A tyrosine on a loop, offering both a flat ring and a hydroxyl group, is the most distinctive residue of this site on an HTH arsR-type domain-containing protein. Around it lie a glutamate, strands bearing branched hydrophobic side chains, and a loop rich in lysine and arginine. The binder is a nanobody, numbered sequentially along its chain rather than by an antibody scheme. Every structure and verdict here comes from computation, and no affinity has been measured.

Target sequence: MLEALFGNSTIEKILFTLLVYGEGYALGIAKTFNAPVNRIQQQLRRLENGGIVASRLIGKVRIYSLNPRYPFLKELQAFLTKAYEFIPEKEKEAYYRKRTRPRRAGKPL

Starting nanobody: QVQLQESGGGLVQAGGSLRLSCAASGSLSRFFYMTWYRQAPGKQREWVATMFSEGIKTYASSVEGRFTLSRDNAKNTVYLQMNSLKPEDTAVYYCNLYQLGQDYWGQGTQVTVSS

A model of the two together, with the target as the first chain:
Amino acid sequence: MLEALFGNSTIEKILFTLLVYGEGYALGIAKTFNAPVNRIQQQLRRLENGGIVASRLIGKVRIYSLNPRYPFLKELQAFLTKAYEFIPEKEKEAYYRKRTRPRRAGKPL
Amino acid sequence: QVQLQESGGGLVQAGGSLRLSCAASGSLSRFFYMTWYRQAPGKQREWVATMFSEGIKTYASSVEGRFTLSRDNAKNTVYLQMNSLKPEDTAVYYCNLYQLGQDYWGQGTQVTVSS
């Protein structure tokens, strides 16, 4: 969807993950998309070097988020939020499902 | 909204064991991490161990080899098995959950290790 703009689909997947979940880490993202972890790490480093994401350590694990000091953060978030509306529902369910329990789907409350 | 309930604290002799539980009310997201912290009287809160949603476990050097994280996904519960306890492990142990941009905290459970 945004590959022509970002140069590859891995950046798109990372940015939607951080938009939806708030934070992410390389192995978790790699497992979600069945992608090589070194490819995810490479793109996370590029995004951090460009100031688009920021990171911190928890023990030995590096955790990434959208950088609150990125000058265009609000515009980036607005763009990604709009683009997210056009992701097929099947893809949203597969990769970007927030914590949801469809309580009404086949189950009374 | 998630609420956390810690349990399993108590008084134990040095060399003994305890298992702490942190149960989350509500669904866990695909990406989350649950962290145990501890705070002894007069000391700053100390990071103990973190369990990541895909199963990575990481430990502070002071507890590695003695403390083990595990998880029961059916119960949305993370456990901290604490073996070979020492008096310096005495503290209030706190569970924290991070998911979907939010931190959630339990009330804490007291662990007291007598010599």
């Amino acid at each position: 969807m945004l590959e022509a703009l970002f140069g590859n689909s891995t950046i798109e997947k990372i940015l939607f993950t951080l938009l939806v979940y708030g934070e992410g880490y390389a192995l978790g993202i790699a497992k979600t998309f069945n992608a090589p972890v070194n490819r995810i790490q490479q793109q996370l480093r590029r995004l951090e070097n460009g100031g688009i994401v920021a990171s911190r350590l928890i023990g030995k694990v590096r955790i990434y988020s959208l950088n609150p000091r990125y000058p265009f953060l609000k515009e980036l978030q607005a763009f990604l939020t709009k683009a997210y509306e056009f992701i097929p529902e099947k893809e949203k369910e597969a990769y970007y499902r927030k914590r949801t329990r469809p309580r009404r789907a086949g189950k009374p409350l | 909204q998630v609420q956390l309930q810690e349990s399993g604290g108590g008084l134990v002799q040095a060399g003994g064991s305890l298992r702490l539980s942190c149960a989350a009310s509500g669904s866990l997201s695909r990406f989350f991490y649950m962290t145990w912290y501890r705070q002894a009287p007069g000391k700053q809160r100390e990071w103990v161990a973190t369990m990541f949603s895909e199963g990575i476990k990481t430990y502070a050097s002071s507890v590695e080899g003695r403390f083990t994280l595990s998880r029961d996904n059916a119960k949305n519960t993370v456990y901290l098995q604490m073996n070979s306890l020492k008096p310096e492990d005495t503290a209030v142990y706190y569970c924290n959950l991070y998911q979907l941009g939010q931190d959630y905290w339990g009330q804490g459970t007291q662990v007291t290790v007598s010599s």

The tyrosine is target Y25, and the binder meets it with F31 from CDR1 and F52, E54 and I56 from CDR2. Binder Y33 hydrogen-bonds to target E23 and R56, while binder R30 and L100 rest against target Y21. Each round modifies the incumbent, the best design so far, and all changes are to the binder.

Round 1 tries L28Y/L100Y, which is predicted to weaken binding. In CDR3, L100 lies against target Y21 and K98 and shares a backbone hydrogen bond with Y21. Tyrosine gives these up for contacts with target G22 and E23, while the new Y28 in CDR1 finds no steady partner. The pose shifts and binder R30 loses some of its hold. The larger ring at 100 may fit poorly, but the changes cannot be separated.

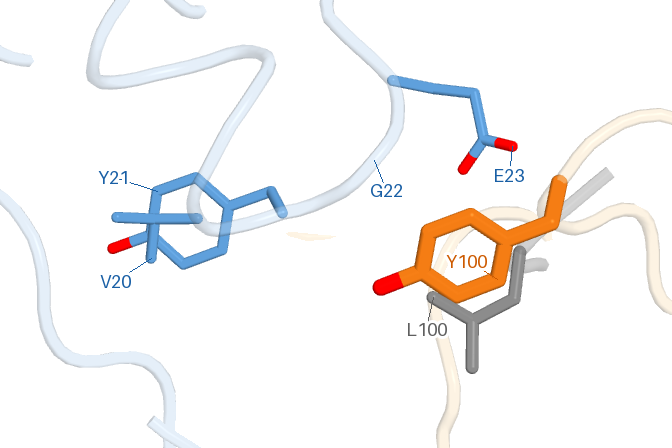
L100Y near target V20, Y21, G22 and E23, with the old binder laid onto the new pose; in close-ups, old side chains are gray, new ones orange and target residues blue. In every panel, a dashed line is a polar contact in that particular model; only those that persist from model to model count as bonds in the text.

Round 2 introduces R30M/T58W, and the pair is predicted to be deleterious. R30 hydrogen-bonds to the backbone of target A94 and Y95, which a methionine side chain cannot do, and M30 keeps only the contact with target Y21. In CDR2, tryptophan trades the hydrogen bond between T58 and the target K60 backbone for packing against target Y25, K60 and V61. The nanobody docks differently, and either change could be responsible.

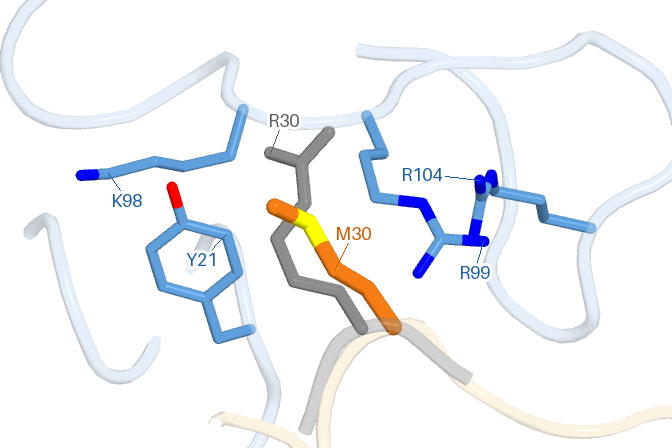
R30M near target Y21, K98, R99 and R104, with the old binder laid onto the new pose.

In round 3, S29G/Y98R is predicted to be beneficial. Binder Y98 in CDR3 merely lies against target E23, whereas arginine keeps that contact and adds a salt bridge. This pairing of charges is the likeliest source of the gain, even with the positive target R56 close by. Position 29 only grazes the target before and after, though glycine could help by loosening CDR1. Both changes enter the incumbent.

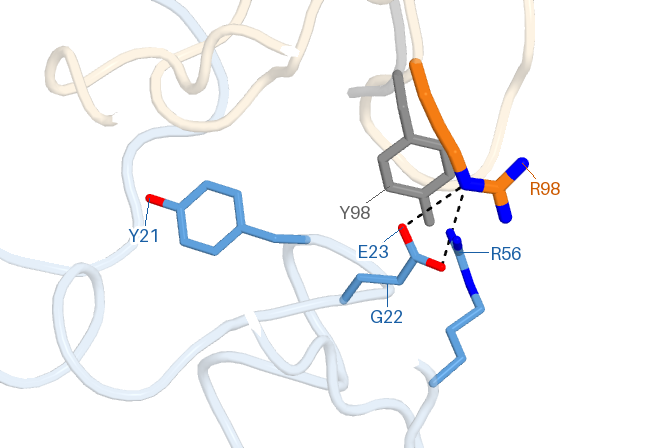
Y98R with target Y21, G22, E23 and R56.

Round 4 tests E54V/T58W, which is expected to reduce affinity sharply. The incumbent's E54 touches and hydrogen-bonds to target Y25, and its T58 bonds to the target K60 backbone. Valine has no polar group to offer, and tryptophan is far bulkier than threonine. The variant cannot be placed with confidence, so what the new side chains actually do is unknown.

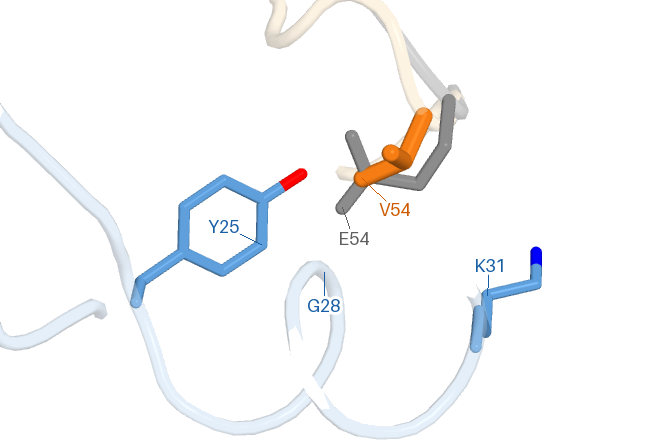
E54V near target Y25, G28 and K31, with the variant laid onto the earlier design's pose.

R30E/R98Q, in round 5, is predicted to be highly damaging. Glutamate at 30 loses the arginine's backbone hydrogen bonds and only brushes target Y21. Glutamine at 98 hydrogen-bonds to target R56 but gives up the salt bridge with E23. Both changes relieve a like-charge pairing, with target R97 and R56 respectively, yet that relief appears to be worth much less than the lost contacts.

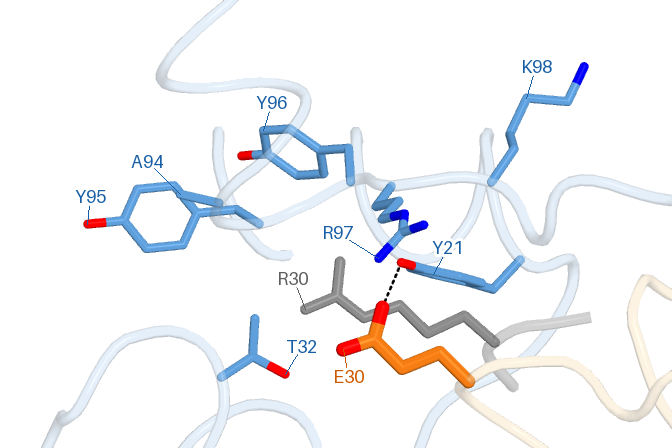
R30E with target Y21, T32 and A94 through K98.

Round 6 makes the single change F52A, predicted to be neutral. The phenylalanine spreads over target Y25, I58, V61 and I63, while alanine reaches only Y25. Meanwhile binder F31 settles onto target G24 and Y25, and binder R30 gains a hydrogen bond to target Y21, which may offset the loss. A side chain can touch much of the site and still be replaceable. With no gain, the incumbent keeps F52.

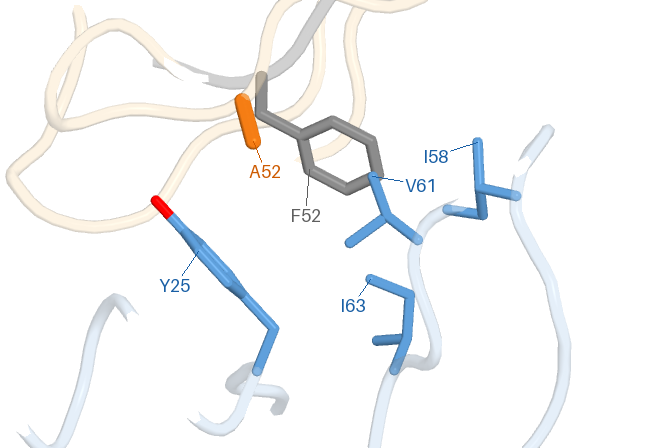
F52A with target Y25, I58, V61 and I63.

Round 7 brings L28I/G29M, a pair predicted to be tolerated, with no real gain. Isoleucine skims target R99 and T100 just as leucine does. Methionine reaches target K98, but binder R30 loses its packing against target Y95. This edge of CDR1 seems only loosely engaged, and neither change is kept.

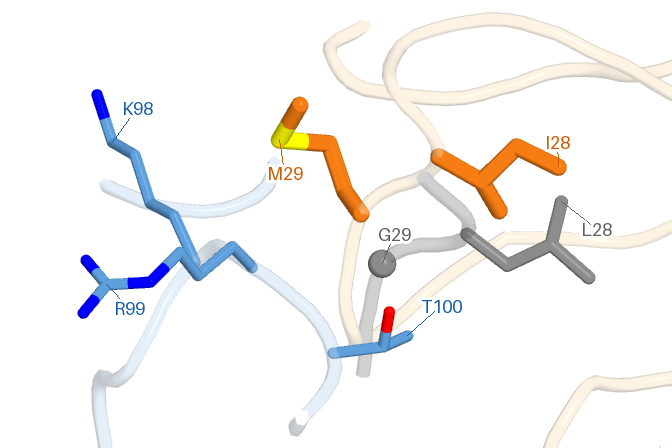
G29M and L28I with target K98, R99 and T100.

In round 8, Y33N/L100I is predicted to weaken binding greatly. Binder Y33 hydrogen-bonds to target E23 and R56 while resting on I58, and asparagine is probably too short to do all of this. Isoleucine also moves a branch closer to the backbone where L100 meets target Y21 and K98. No reliable pose emerges. The loss of Y33 is the natural suspect, although it is not tested alone.

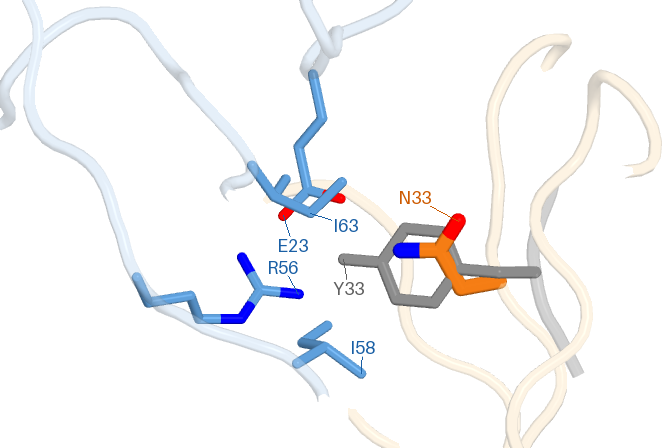
Y33N with target E23, R56, I58 and I63.

Round 9 tries R30N alone, and it is predicted to be harmless. Asparagine leaves target Y21, A94 and Y95, instead lying against R97 and hydrogen-bonding to its backbone. The main-chain bond to target K98 survives, and the pose shifts. Position 30 therefore seems not to need a positive charge. Arginine and asparagine can both donate side-chain hydrogen bonds to the target backbone, unlike methionine and glutamate, which may be what matters. The incumbent retains R30.

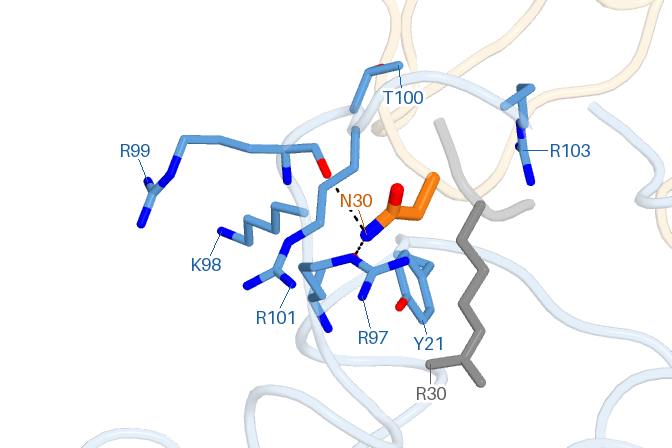
R30N with target Y21, R97 through R101, and R103.

Round 10 combines G29D/T50I and is expected to lower affinity substantially. Aspartate touches target Y21 rather than pairing with the basic K98 and R99 that glycine grazes. Isoleucine at 50 in CDR2 lies against target I58, as threonine does, while binder F52 loses contact with that residue. Crowding is possible, but these modest differences do not explain so large a drop.

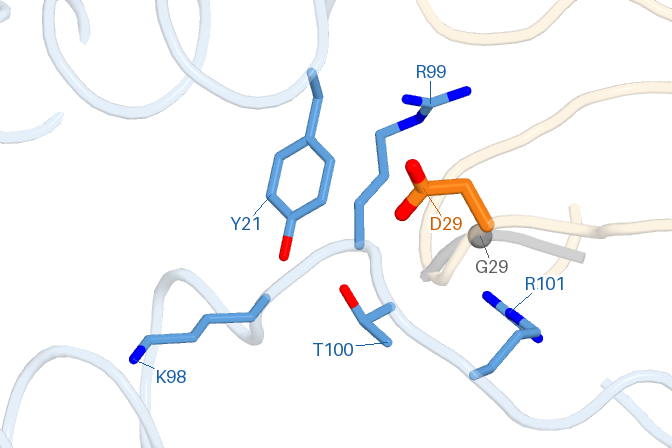
G29D with target Y21 and K98 through R101.

F52H/E54D, in round 11, is predicted to be strongly deleterious. Histidine puts a polar ring where F52 covers target Y25, I58, V61 and I63, and aspartate shortens the acid that hydrogen-bonds to Y25. The model finds no convincing pose. Since alanine is tolerated at 52, missing contacts alone are an unlikely cause. Burying a polar group may be costly, but this round cannot apportion the blame.

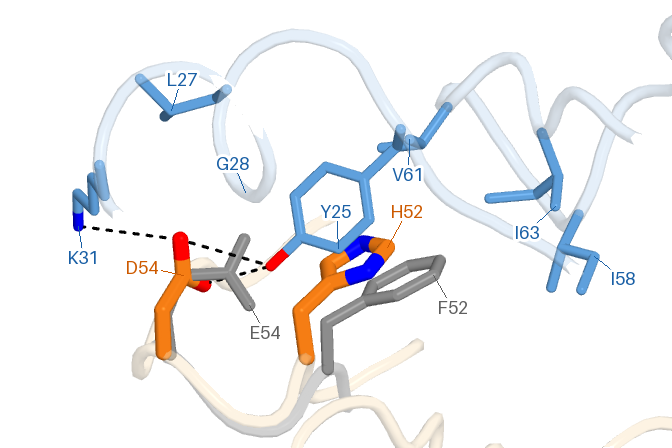
E54D and F52H with target Y25, L27, G28, K31, I58, V61 and I63.

Round 12 tests L28Q/F52L, predicted to be very harmful. Glutamine loses the leucine's faint contact with target R99 and T100. Leucine at 52 keeps target Y25 and V61 but misses I58 and I63. The pose shifts, and binder R30 loses its hydrogen bonds to the target A94 and Y95 backbone. Given the alanine result, this wider rearrangement may matter more than the smaller side chain at 52.

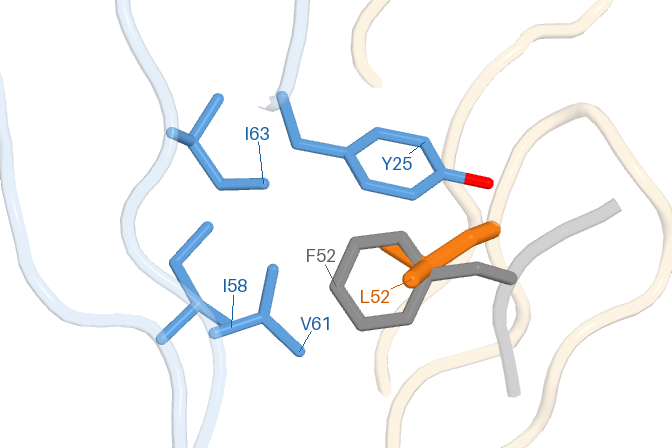
F52L with target Y25, I58, V61 and I63.

Round 13 makes the lone change L100R, which is expected to reduce affinity. Arginine forms hydrogen bonds with the backbone of target V20 and Y21, but loses the leucine's packing against Y21 and K98. It also brings a positive charge toward a basic loop. This spot appears to value a snug nonpolar side chain over extra hydrogen bonds.

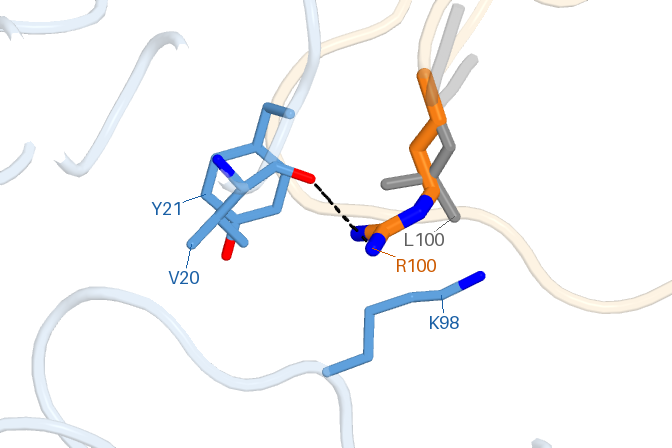
L100R with target V20, Y21 and K98.

In round 14, F52M/R98H is predicted to weaken binding severely. Methionine reaches target Y25 and V61 but not I58 or I63. Histidine hydrogen-bonds to target E23 but, being shorter and mostly uncharged, does not reproduce the salt bridge. Binder T58 also loses its bond to the target K60 backbone. As in round 5, removing R98 accompanies a large loss, again with a second change present.

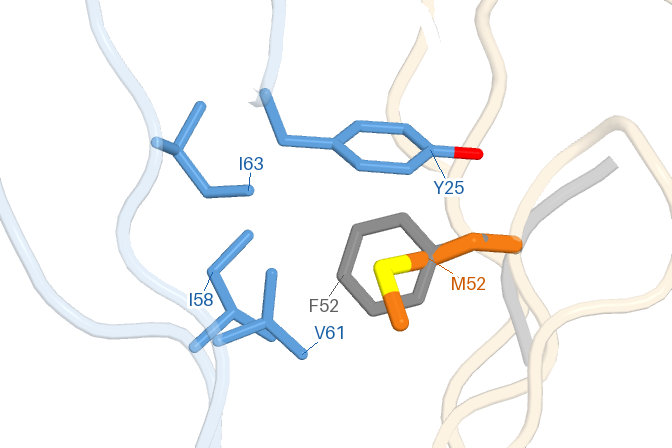
F52M with target Y25, I58, V61 and I63.

Round 15 pairs M34I/E54D, and the result is predicted to be advantageous. Position 34 in CDR1 has no steady target contact with either side chain, so any effect there is probably on the nanobody's own structure. Aspartate keeps the hydrogen bond to target Y25 while dropping the glutamate's packing, and binder F31 gains contact with target E23 and Y25. Neither change can claim sole credit, but D54 is evidently acceptable, which points toward histidine as the trouble in round 11. The incumbent takes both changes.

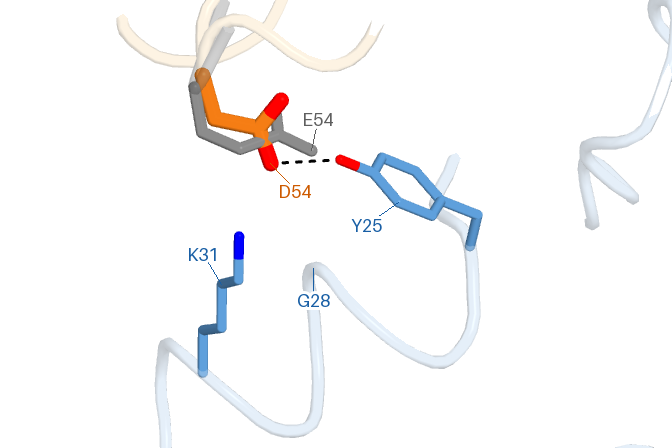
E54D with target Y25, G28 and K31.

Round 16 tries S27V/D54N, predicted to be markedly damaging. S27 in CDR1 has no steady target contact, while D54 hydrogen-bonds to target Y25. Asparagine has nearly the shape of aspartate but no charge, and is a weaker hydrogen-bond acceptor. The variant has no trustworthy pose. Together with round 4, this suggests that 54 prefers an acid, though valine at 27 could also disturb its loop.

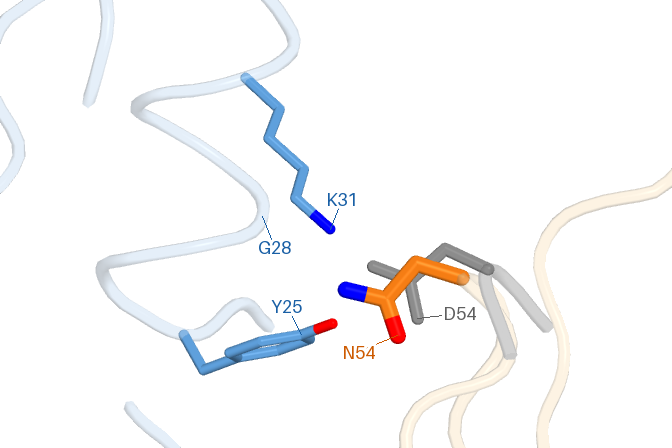
D54N near target Y25, G28 and K31, with the variant laid onto the earlier design's pose.

F52M/L100Q, in round 17, is expected to cut affinity heavily. Methionine holds target Y25 and V61 but lets go of I63, and glutamine only brushes target Y21, against which leucine packs. Binder Y33 moves onto target Y25 and I63 and loses its hydrogen bonds to E23 and R56. That disruption plausibly contributes, whichever change sets it off.

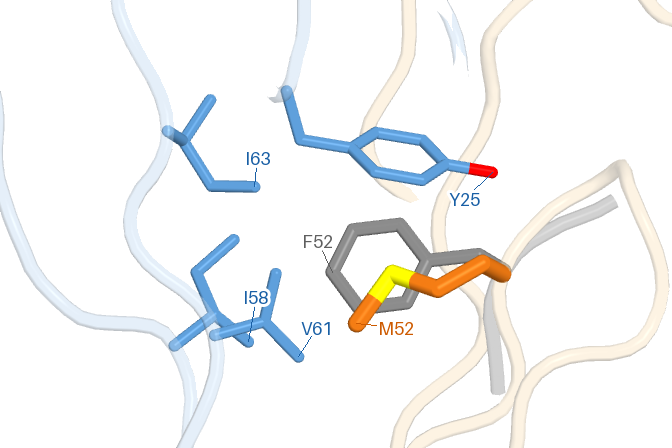
F52M with target Y25, I58, V61 and I63.

Round 18 makes the single change T58F, which is predicted to strengthen binding. Threonine touches target I58 and V61 and hydrogen-bonds to the K60 backbone. Phenylalanine gives up that bond and I58, and lies against target Y25 and V61. The pose shifts, bringing binder Y33 onto target I63, framework W47 onto target K60, and binder D54 against target Y25. Covering Y25 with a ring seems to outweigh the lost bond. Tryptophan also reaches Y25 in round 2, so its poorer showing may reflect its bulk or the changes that accompany it. F58 joins the incumbent.

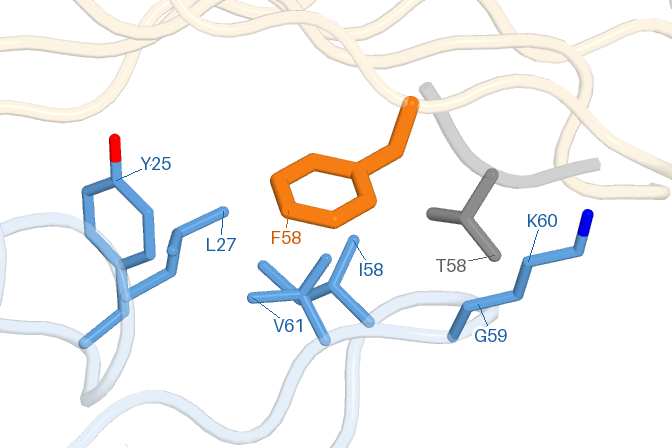
T58F with target Y25, L27 and I58 through V61.

The best design overall carries S29G/M34I/E54D/T58F/Y98R. It is predicted to bind far better than the starting nanobody, and its interface is modelled with confidence.

Final nanobody: QVQLQESGGGLVQAGGSLRLSCAASGSLGRFFYITWYRQAPGKQREWVATMFSDGIKFYASSVEGRFTLSRDNAKNTVYLQMNSLKPEDTAVYYCNLRQLGQDYWGQGTQVTVSS

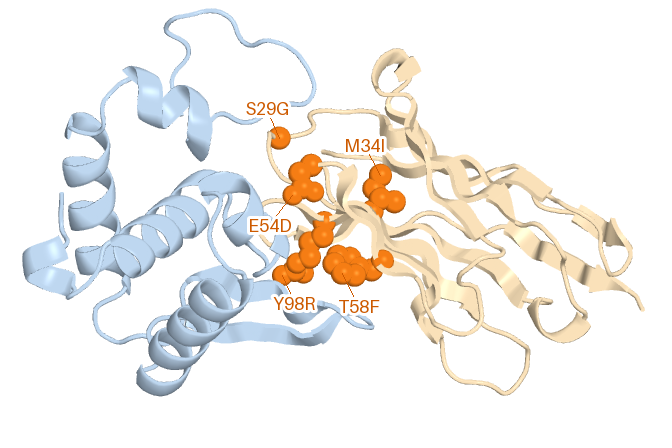
The final complex, with the target pale blue, the binder pale orange and side chains that differ from the start as orange spheres.

The predictions favor a binder that surrounds target Y25 and the neighboring hydrophobic strand residues with nonpolar side chains, here F31, F52, I56 and F58, and offers Y25 a hydrogen bond from an acid at 54. Phenylalanine at 58 is the one gain traced to a single change. Position 52 tolerates alanine, but histidine, leucine and methionine appear there only in much poorer pairs. At target E23, the models favor arginine at binder 98 for a salt bridge and tyrosine at 33 to link E23 with target R56. Target K60 is met by the backbone of binder Y59 and by framework W47 and E64, the last through a salt bridge.

On the side of target Y21, the predictions favor leucine at binder 100, although it makes no listed contact in the final pose, and a hydrogen-bond donor such as arginine or asparagine at 30. They argue against arginine at 100 and, less firmly because the changes come in pairs, against tryptophan at 58, removing the charge at 54 or 98, shortening Y33, and placing acids at 29 or 30 merely because the nearby target loop is basic.